Researcher: How can a nanobody grip a site where greasy side chains lie among charged ones, mostly on loops? The target is dihydrofolate reductase from Actinomycetes, and both chains are numbered sequentially, without an antibody numbering scheme.

Target: MPTHVRLVWAQGNDVAGKGAAIGRDNTIPWRVPEDLARFKELTLGHPVIMGRKTWDSLPPRFRPLPGRTNIVVTRNPDWSAEGALVARSVDAALALADDDSVSVIGGGEIYRAAMEHATELCVTEIDVDVEEADAFAPGIGPEWTVAEAGEWQTSTTGIRYRFVDHTR

Starting nanobody: QVQLQESGGGLVQPGGSLRLSCAASGSTSGIGVMGWYRQPPGKQREWVATITRDGEAKYADSVKGRFAISRDNAKNTVYLQMNDLKPEDTAVYYCNAYFRLADSWGQGTQVTVSS

Computed backbone of the complex, before any changes:
Amino acid sequence: MPTHVRLVWAQGNDVAGKGAAIGRDNTIPWRVPEDLARFKELTLGHPVIMGRKTWDSLPPRFRPLPGRTNIVVTRNPDWSAEGALVARSVDAALALADDDSVSVIGGGEIYRAAMEHATELCVTEIDVDVEEADAFAPGIGPEWTVAEAGEWQTSTTGIRYRFVDHTR
Amino acid sequence: QVQLQESGGGLVQPGGSLRLSCAASGSTSGIGVMGWYRQPPGKQREWVATITRDGEAKYADSVKGRFAISRDNAKNTVYLQMNDLKPEDTAVYYCNAYFRLADSWGQGTQVTVSS
């Protein structure tokens, strides 16, 4: 069982105020290449846990994500994919992880199911207003402490962002 | 696989116009933001414009008011209308498609603005 469970996501500002936006229409409504680089830095060399929808959203050359054991959570007993380990729950996925450190990479249902196991939240805050967001980050409760808040930076795409790490 | 195919580059006089196209094919269902970057001679690649799936466009300051990005989601194609071209717009123009946790790049198309 991993002792370090890291949830990794990027979030924008939900215009409707429903939460922190992580998606719209099964896509990411911003481009921040620095977030892709951060994601790779955080996850490379350790298992990643994701839902089936997140797996399906990857371009084929990144199914599986290279240099990482890919574990896909689905309740569908008939689902399989080359390059993925399959688990029926987050608990089962954590049991399959053969590493002390593991990253949970989405989507929203998988983040929420993994929250009780999480030791670290690695959040990228993207200063983009998202209209009609339909996927949201899990709530971050008061038991979480901001361990590090990076300075706001300007992406090569003109978008402001920062990295915020939470621990408990 | 996602493949991005640029077209529409070429040689044009200062003040002229060009329209670039980039068609995405293959497994395109996860494409969110599409955009254009350029690499001027001897310089690093720089951002030009991006457009969201719902049509919200953003531009680098150097091209605002002269360039217009648009996209046709049914064709998975992004366009860059370049007006009032200047010699400093000379570059290889690259198309980008942004996925969750990854991106894809085209091979580039040369734009040369020469008097």
């Amino acid at each position: 069982m991993p002792t370090h469970v890291r949830l990794v996501w990027a979030q924008g500002n939900d215009v409707a105020g429903k939460g922190a936006a992580i998606g719209r229409d099964n896509t990411i409504p911003w481009r921040v290449p620095e977030d892709l680089a951060r994601f790779k830095e955080l996850t490379l060399g350790h298992p990643v846990i994701m839902g089936r929808k997140t797996w399906d959203s990857l371009p084929p050359r990144f199914r599986p994500l290279p240099g990482r054991t890919n574990i896909v959570v689905t309740r569908n007993p008939d689902w399989s994919a080359e390059g993925a380990l399959v688990a029926r729950s987050v608990d089962a996925a954590l049991a399959l992880a053969d590493d002390d450190s593991v990253s949970v990479i989405g989507g929203g249902e998988i983040y929420r199911a993994a929250m009780e196991h999480a030791t670290e939240l690695c959040v990228t805050e993207i200063d983009v207003d998202v209209e009609e967001a339909d996927a949201f980050a899990p709530g971050i409760g008061p038991e979480w402490t901001v361990a590090e808040a990076g300075e706001w930076q300007t992406s090569t795409t003109g978008i402001r962002y920062r990295f915020v790490d939470h621990t408990r | 696989q996602v493949q991005l195919q640029e077209s529409g580059g070429g040689l044009v006089q200062p003040g002229g116009s060009l329209r670039l196209s980039c068609a995405a094919s293959g497994s395109t269902s996860g494409i969110g933001v599409m955009g254009w970057y350029r690499q001027p001679p001897g310089k690093q690649r720089e951002w030009v414009a991006t457009i969201t799936r719902d049509g919200e466009a953003k531009y680098a300051d150097s091209v605002k008011g002269r360039f217009a990005i648009s996209r046709d989601n049914a064709k998975n194609t992004v366009y860059l209308q370049m007006n009032d071209l200047k010699p400093e717009d000379t570059a290889v123009y690259y198309c980008n498609a942004y996925f969750r946790l990854a991106d894809s790049w085209g091979q580039g198309t040369q734009v040369t603005v020469s008097s």

Modeller: Every structure and binding effect here is computed, not measured. At the start, the binder's CDR3 reaches a hydrophobic patch around the target's Phe39 and Leu58, CDR1 lies along target residues 27 to 31 and near Pro60, and CDR2 faces the target's Arg24 and Asp25. Each design is compared with the baseline, the best one so far.

Researcher: How does the design with serine 27 to lysine, in CDR1, bind compared with the baseline?

Modeller: It is predicted to bind more weakly. Ser27 rests against the target's Pro60, while the lysine design has no reliable pose. Repulsion from the target's nearby Arg63 is one possible reason.

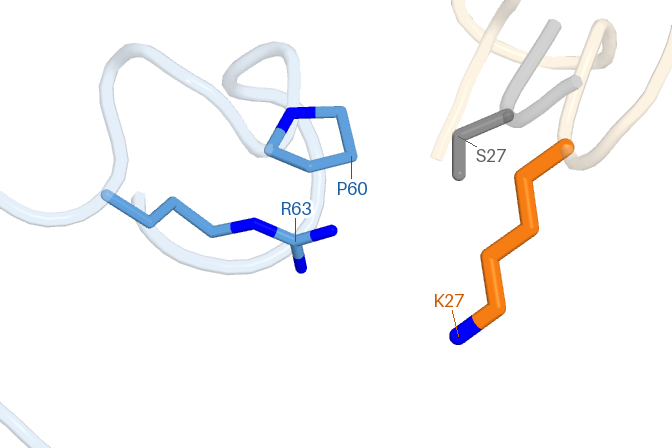
Serine 27 to lysine near the target's Pro60 and Arg63, with the old side chain gray, the new one orange and target residues blue. Only one of the repeated predictions is pictured each time, with dashes for its possible hydrogen bonds; a bond that most other predictions lack is treated as absent in the text.

Researcher: Is leucine 101 to threonine, in CDR3, likely to harm binding?

Modeller: Yes, it is predicted to be harmful. Leu101 nestles among the target's Phe39, Leu58 and Ile105. The threonine design cannot be placed with confidence, but a shorter, more polar side chain would presumably fill that greasy patch poorly.

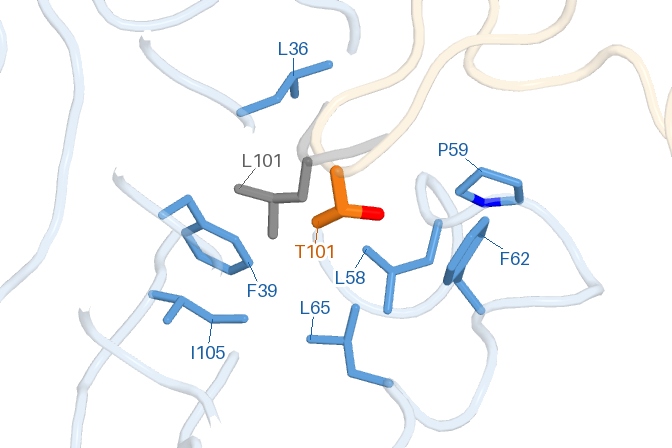
Leucine 101 to threonine beside the target's Phe39, Leu58 and Ile105.

Researcher: Were the binder to carry valine 33 to phenylalanine, in CDR1, how would it fare?

Modeller: Likely worse than the baseline. Val33 fits against the target's Pro29, Trp30 and Arg31. The aromatic ring may be too bulky there, though the modelled pose is too uncertain to show it.

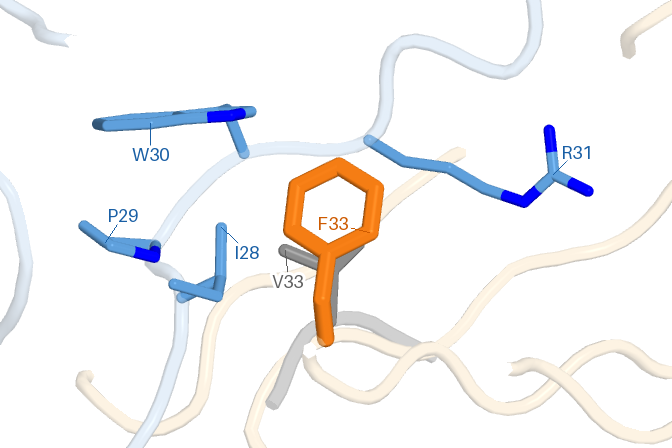
Valine 33 to phenylalanine, overlaid on the earlier design's pose, by the target's Pro29, Trp30 and Arg31.

Researcher: Does arginine 53 to tyrosine, in CDR2, give better affinity?

Modeller: No, predicted affinity is poorer. Arg53 forms a salt bridge with the target's Asp25 and leans on Thr27. No dependable pose emerges for tyrosine, which lacks the charge for that pairing.

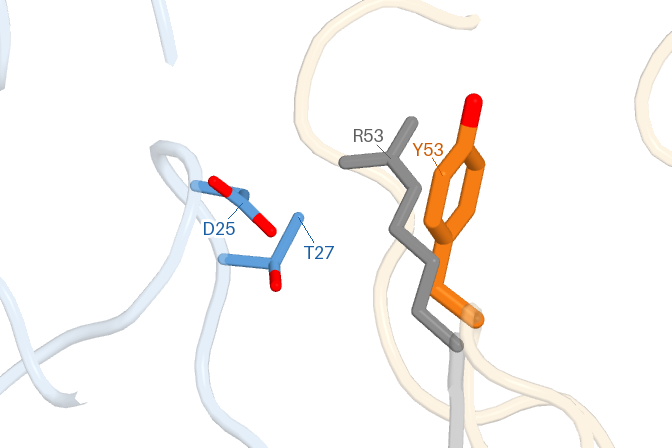
Arginine 53 to tyrosine near the target's Asp25 and Thr27.

Researcher: What is the impact of leucine 101 to phenylalanine?

Modeller: Positive, in the prediction, and this becomes the baseline. The ring keeps leucine's contacts with the target's Phe39, Leu58 and Ile105 and also reaches Thr54. Fuller hydrophobic packing seems to outweigh the loss of the salt bridge between the binder's Arg53 and the target's Asp25.

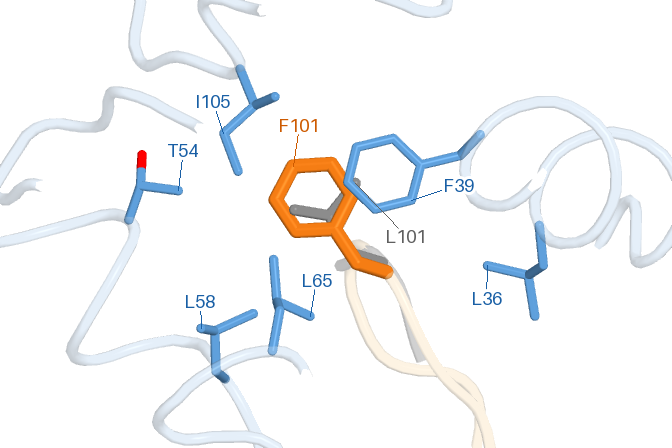
Leucine 101 to phenylalanine among the target's Phe39, Thr54, Leu58 and Ile105.

Researcher: Describe how the design with glycine 32 to lysine, in CDR1, binds.

Modeller: Far more weakly than the baseline, by prediction. Gly32 only grazes the target's Thr27 and Ile28, and the lysine design has no trustworthy pose. There may be no room for a long side chain, or the loop may need glycine's backbone freedom.

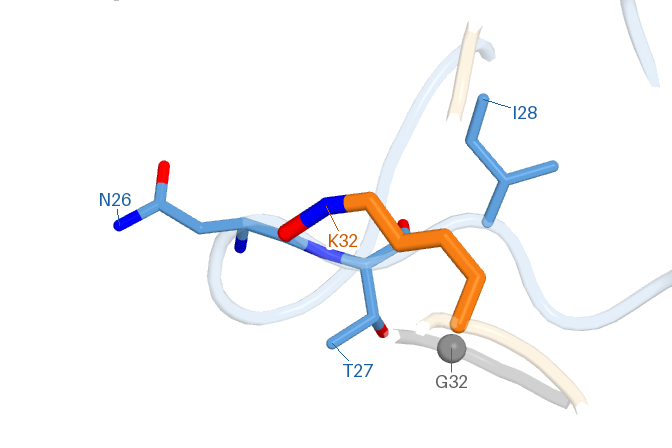
Glycine 32 to lysine next to the target's Thr27 and Ile28.

Researcher: Would aspartate 54 to leucine, in CDR2, be harmful?

Modeller: No, it is expected to be highly beneficial, and it joins Phe101 in the baseline. Asp54 makes a salt bridge with the target's Arg24, whereas leucine lies against Arg24, Glu131 and Glu132. The binder's Glu56 now pairs with Arg24, its Arg53 regains Asp25, and its Arg100 hydrogen bonds to the target's Ser57. Removing an acid from beside the target's glutamates plausibly relieves repulsion, while Arg24 still finds a partner.

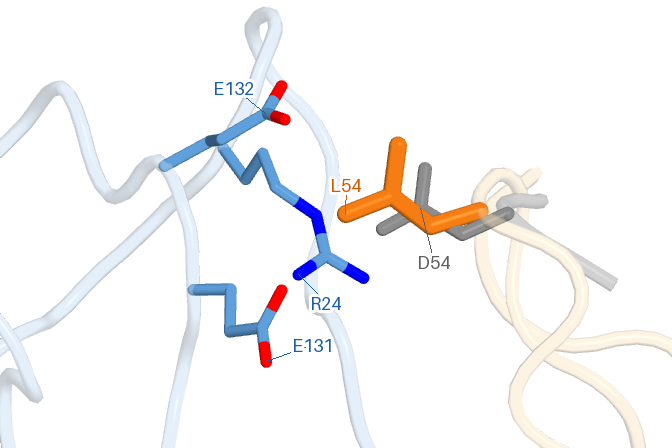
Aspartate 54 to leucine beside the target's Arg24, Glu131 and Glu132.

Researcher: How would the binder fare with leucine 54 to tyrosine?

Modeller: Likely far worse than the baseline. Tyrosine still touches the target's Arg24 and hydrogen bonds to it and Asp25, but leaves Glu131 and Glu132. The binder's Arg53 and Glu56 both lose their salt bridges, suggesting that the large ring disrupts better interactions than it creates.

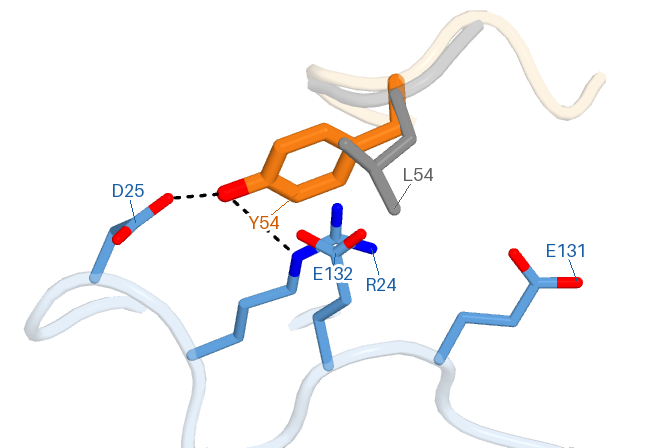
Leucine 54 to tyrosine among the target's Arg24, Asp25, Glu131 and Glu132.

Researcher: Does leucine 54 to glutamine improve affinity?

Modeller: No, computed affinity is about equal, so leucine stays. Glutamine gives up the target's Glu131 and Glu132 but still lies along Arg24 and adds a hydrogen bond to it. An uncharged side chain of similar size apparently serves, even a polar one.

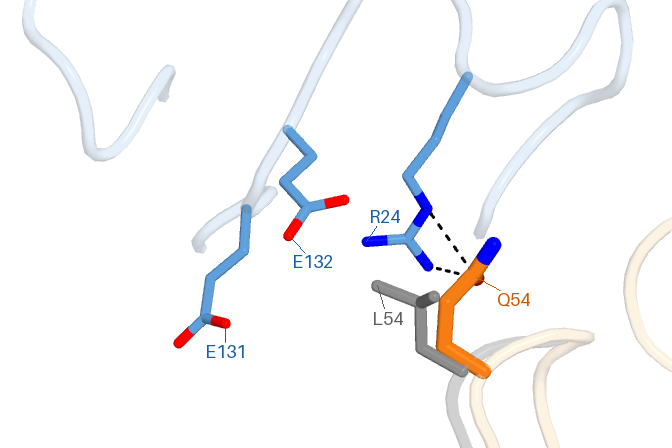
Leucine 54 to glutamine near the target's Arg24, Glu131 and Glu132.

Researcher: How would you describe the impact of glutamate 56 to lysine, also in CDR2?

Modeller: Strongly negative, according to the prediction. Glu56 pairs with the target's Arg24, while lysine merely brushes the target's Asp129. Reversing the charge removes the salt bridge and probably adds repulsion from the arginine.

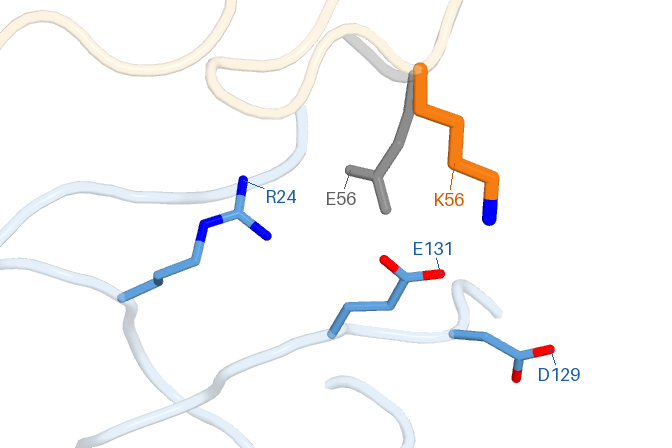
Glutamate 56 to lysine near the target's Arg24 and Asp129.

Researcher: How does valine 33 to threonine compare with the baseline?

Modeller: It is modelled to bind about as well, and valine is kept. Threonine retains contact with the target's Trp30, loses Pro29 and Arg31, and hydrogen bonds to the backbone of Ile28 and Trp30. The two main chains also form a hydrogen bond at Ile28. With a shape so like valine's, it seems to trade packing evenly for polar bonds.

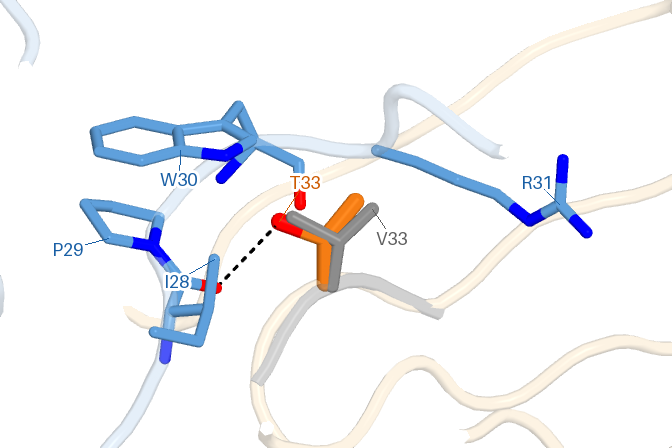
Valine 33 to threonine along the target's Ile28, Pro29, Trp30 and Arg31.

Researcher: Is tyrosine 98 to serine, in CDR3, likely to hurt binding?

Modeller: No, it is predicted to help, and the baseline now carries Ser98 with Leu54 and Phe101. Tyr98 touches the target's Ile28, Trp30, Arg31 and Leu36 and hydrogen bonds to the backbone of Val32. Serine keeps only Arg31, and the binder's Tyr37 stops packing against that arginine. These losses do not explain the gain, though the ring may have been crowded.

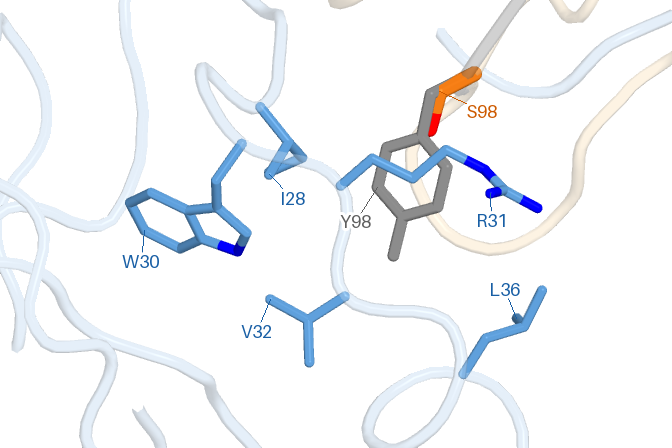
Tyrosine 98 to serine by the target's Ile28, Trp30, Arg31, Val32 and Leu36.

Researcher: Were the binder to carry leucine 54 to serine, how would it do?

Modeller: Likely worse. In the current baseline, Leu54 sits against the target's Arg24 and Glu132, while serine only skims Arg24. Shedding aspartate's charge therefore seems to be only part of the story, since the side chain also needs the reach of leucine or glutamine.

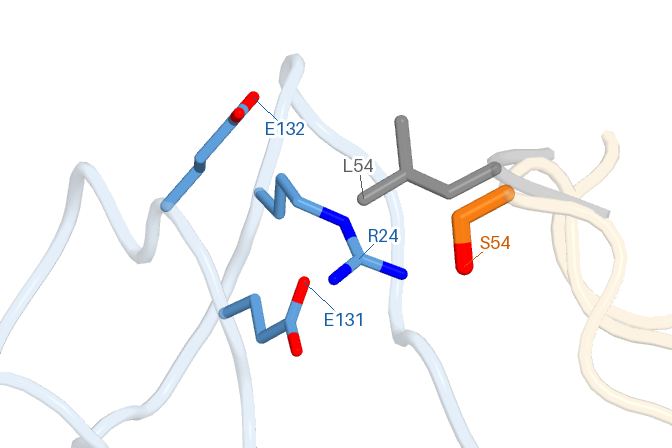
Leucine 54 to serine near the target's Arg24 and Glu132.

Researcher: Does serine 29 to tryptophan, in CDR1, give better affinity?

Modeller: No, predicted affinity is much the same, so serine remains. Ser29 hardly meets the target's Thr27, whereas tryptophan spreads over the target's Asn26, Asp56 and Ser57. Those residues are polar, so covering them with a largely hydrophobic ring may earn little.

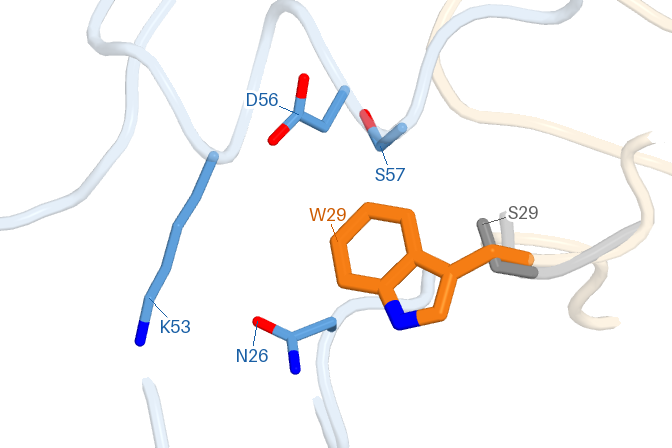
Serine 29 to tryptophan against the target's Asn26, Asp56 and Ser57.

Researcher: What effect does phenylalanine 101 to glutamate have?

Modeller: A negative one, most likely. Phe101 by now contacts the target's Phe39, Thr54, Leu58, Leu65 and Ile105, and glutamate keeps only Phe39 and Leu58. It probably both underfills the patch and pays for moving a charge out of water.

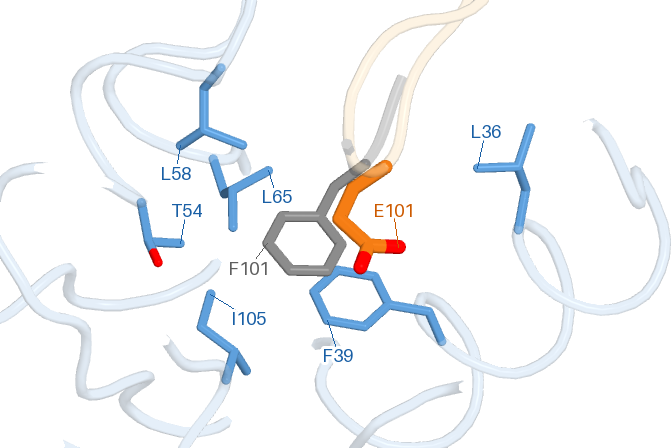
Phenylalanine 101 to glutamate among the target's Phe39, Thr54, Leu58, Leu65 and Ile105.

Researcher: Describe the binding with serine 98 to glutamate.

Modeller: It is computed to be weaker than the baseline's. Glutamate keeps serine's contact with the target's Arg31 and adds a salt bridge to it, while the binder's framework Trp47 loses touch with the target's Gly158. The binder's Asp103 already pairs with Arg31, so another acid may add little. Since tyrosine also trails serine, this position may simply prefer something small.

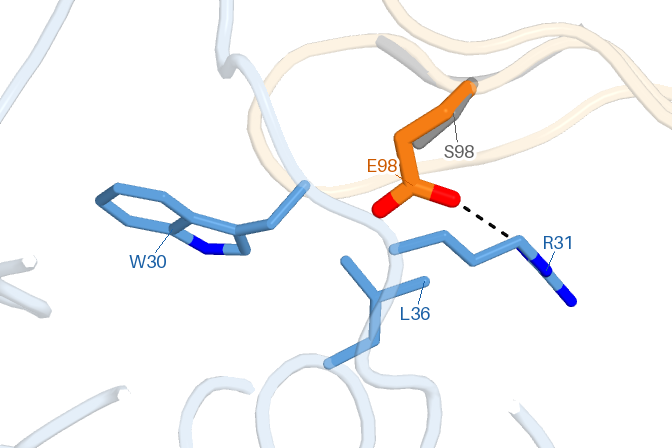
Serine 98 to glutamate beside the target's Arg31.

Researcher: Is arginine 100 to proline, in CDR3, likely to be harmful?

Modeller: No, it is predicted to be neutral, and arginine stays. In this baseline, Arg100 just rests on the target's Ile28. Proline keeps that contact and adds the target's Ser57, while the binder's Phe101 slips away from the target's Leu65. The arginine's charge appears dispensable at this stage.

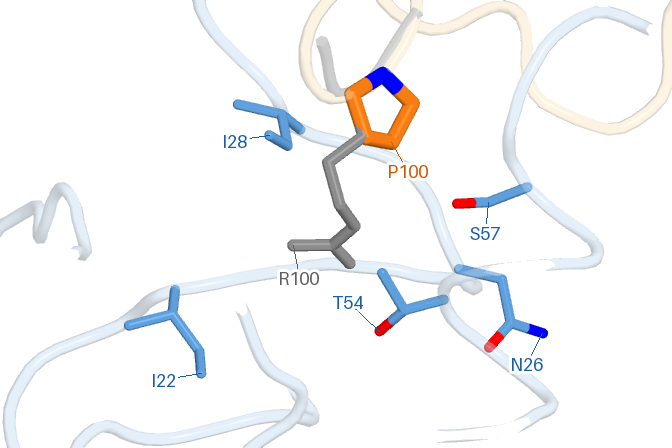
Arginine 100 to proline near the target's Ile28 and Ser57.

Researcher: How would the binder fare with serine 27 to aspartate?

Modeller: Likely on par with the baseline, which is retained. Aspartate preserves the contact with the target's Pro60 and adds a salt bridge to Arg63. That pairing may gain only about what it costs in lost hydration. Still, an acid is tolerated in the predictions where lysine is not, which fits having an arginine nearby.

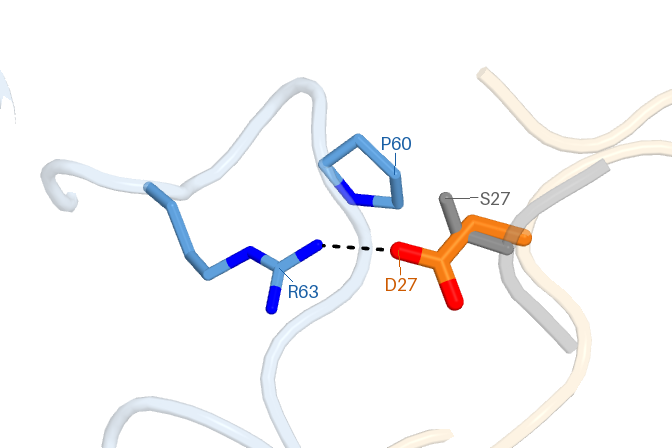
Serine 27 to aspartate by the target's Pro60 and Arg63.

Researcher: Which design comes out best overall?

Modeller: The one combining leucine 101 to phenylalanine, aspartate 54 to leucine and tyrosine 98 to serine. It is predicted to bind far better than the starting nanobody, and its interface is modelled with confidence.

Final nanobody: QVQLQESGGGLVQPGGSLRLSCAASGSTSGIGVMGWYRQPPGKQREWVATITRLGEAKYADSVKGRFAISRDNAKNTVYLQMNDLKPEDTAVYYCNASFRFADSWGQGTQVTVSS

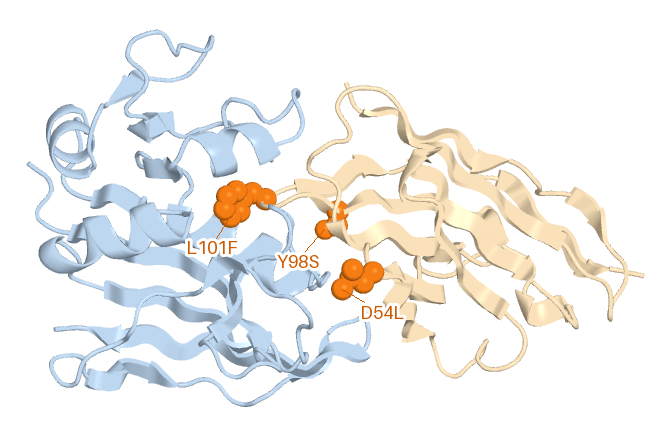
The whole final complex, with the target pale blue, the binder pale orange and the side chains that differ from the start as orange spheres.

Researcher: What does this target want from a binder?

Modeller: The predictions favor a large hydrophobic side chain at binder position 101, with phenylalanine the best of those tried, filling the patch around the target's Phe39, Leu58 and Ile105. In CDR2 they favor Arg53 opposite the target's Asp25 and Glu56 opposite its Arg24, with a medium-sized, uncharged leucine or glutamine at 54. They prefer compact residues along the target's stretch from Thr27 to Arg31: glycine at binder position 32, valine or threonine at 33, and serine at 98. The binder's Tyr37, Asn96 and Asp103 also hold the target's Arg31 in the model, though no replacement tests them.

The predictions argue against threonine or glutamate at binder position 101, lysine at 27, 32 or 56, aromatic rings at 33, 53, 54 or 98, acids at 54 or 98, and a side chain as short as serine at 54. Extra contacts from positions 27, 29 and 100 bring no clear predicted gain, so a new contact or salt bridge is best judged by what it costs and displaces.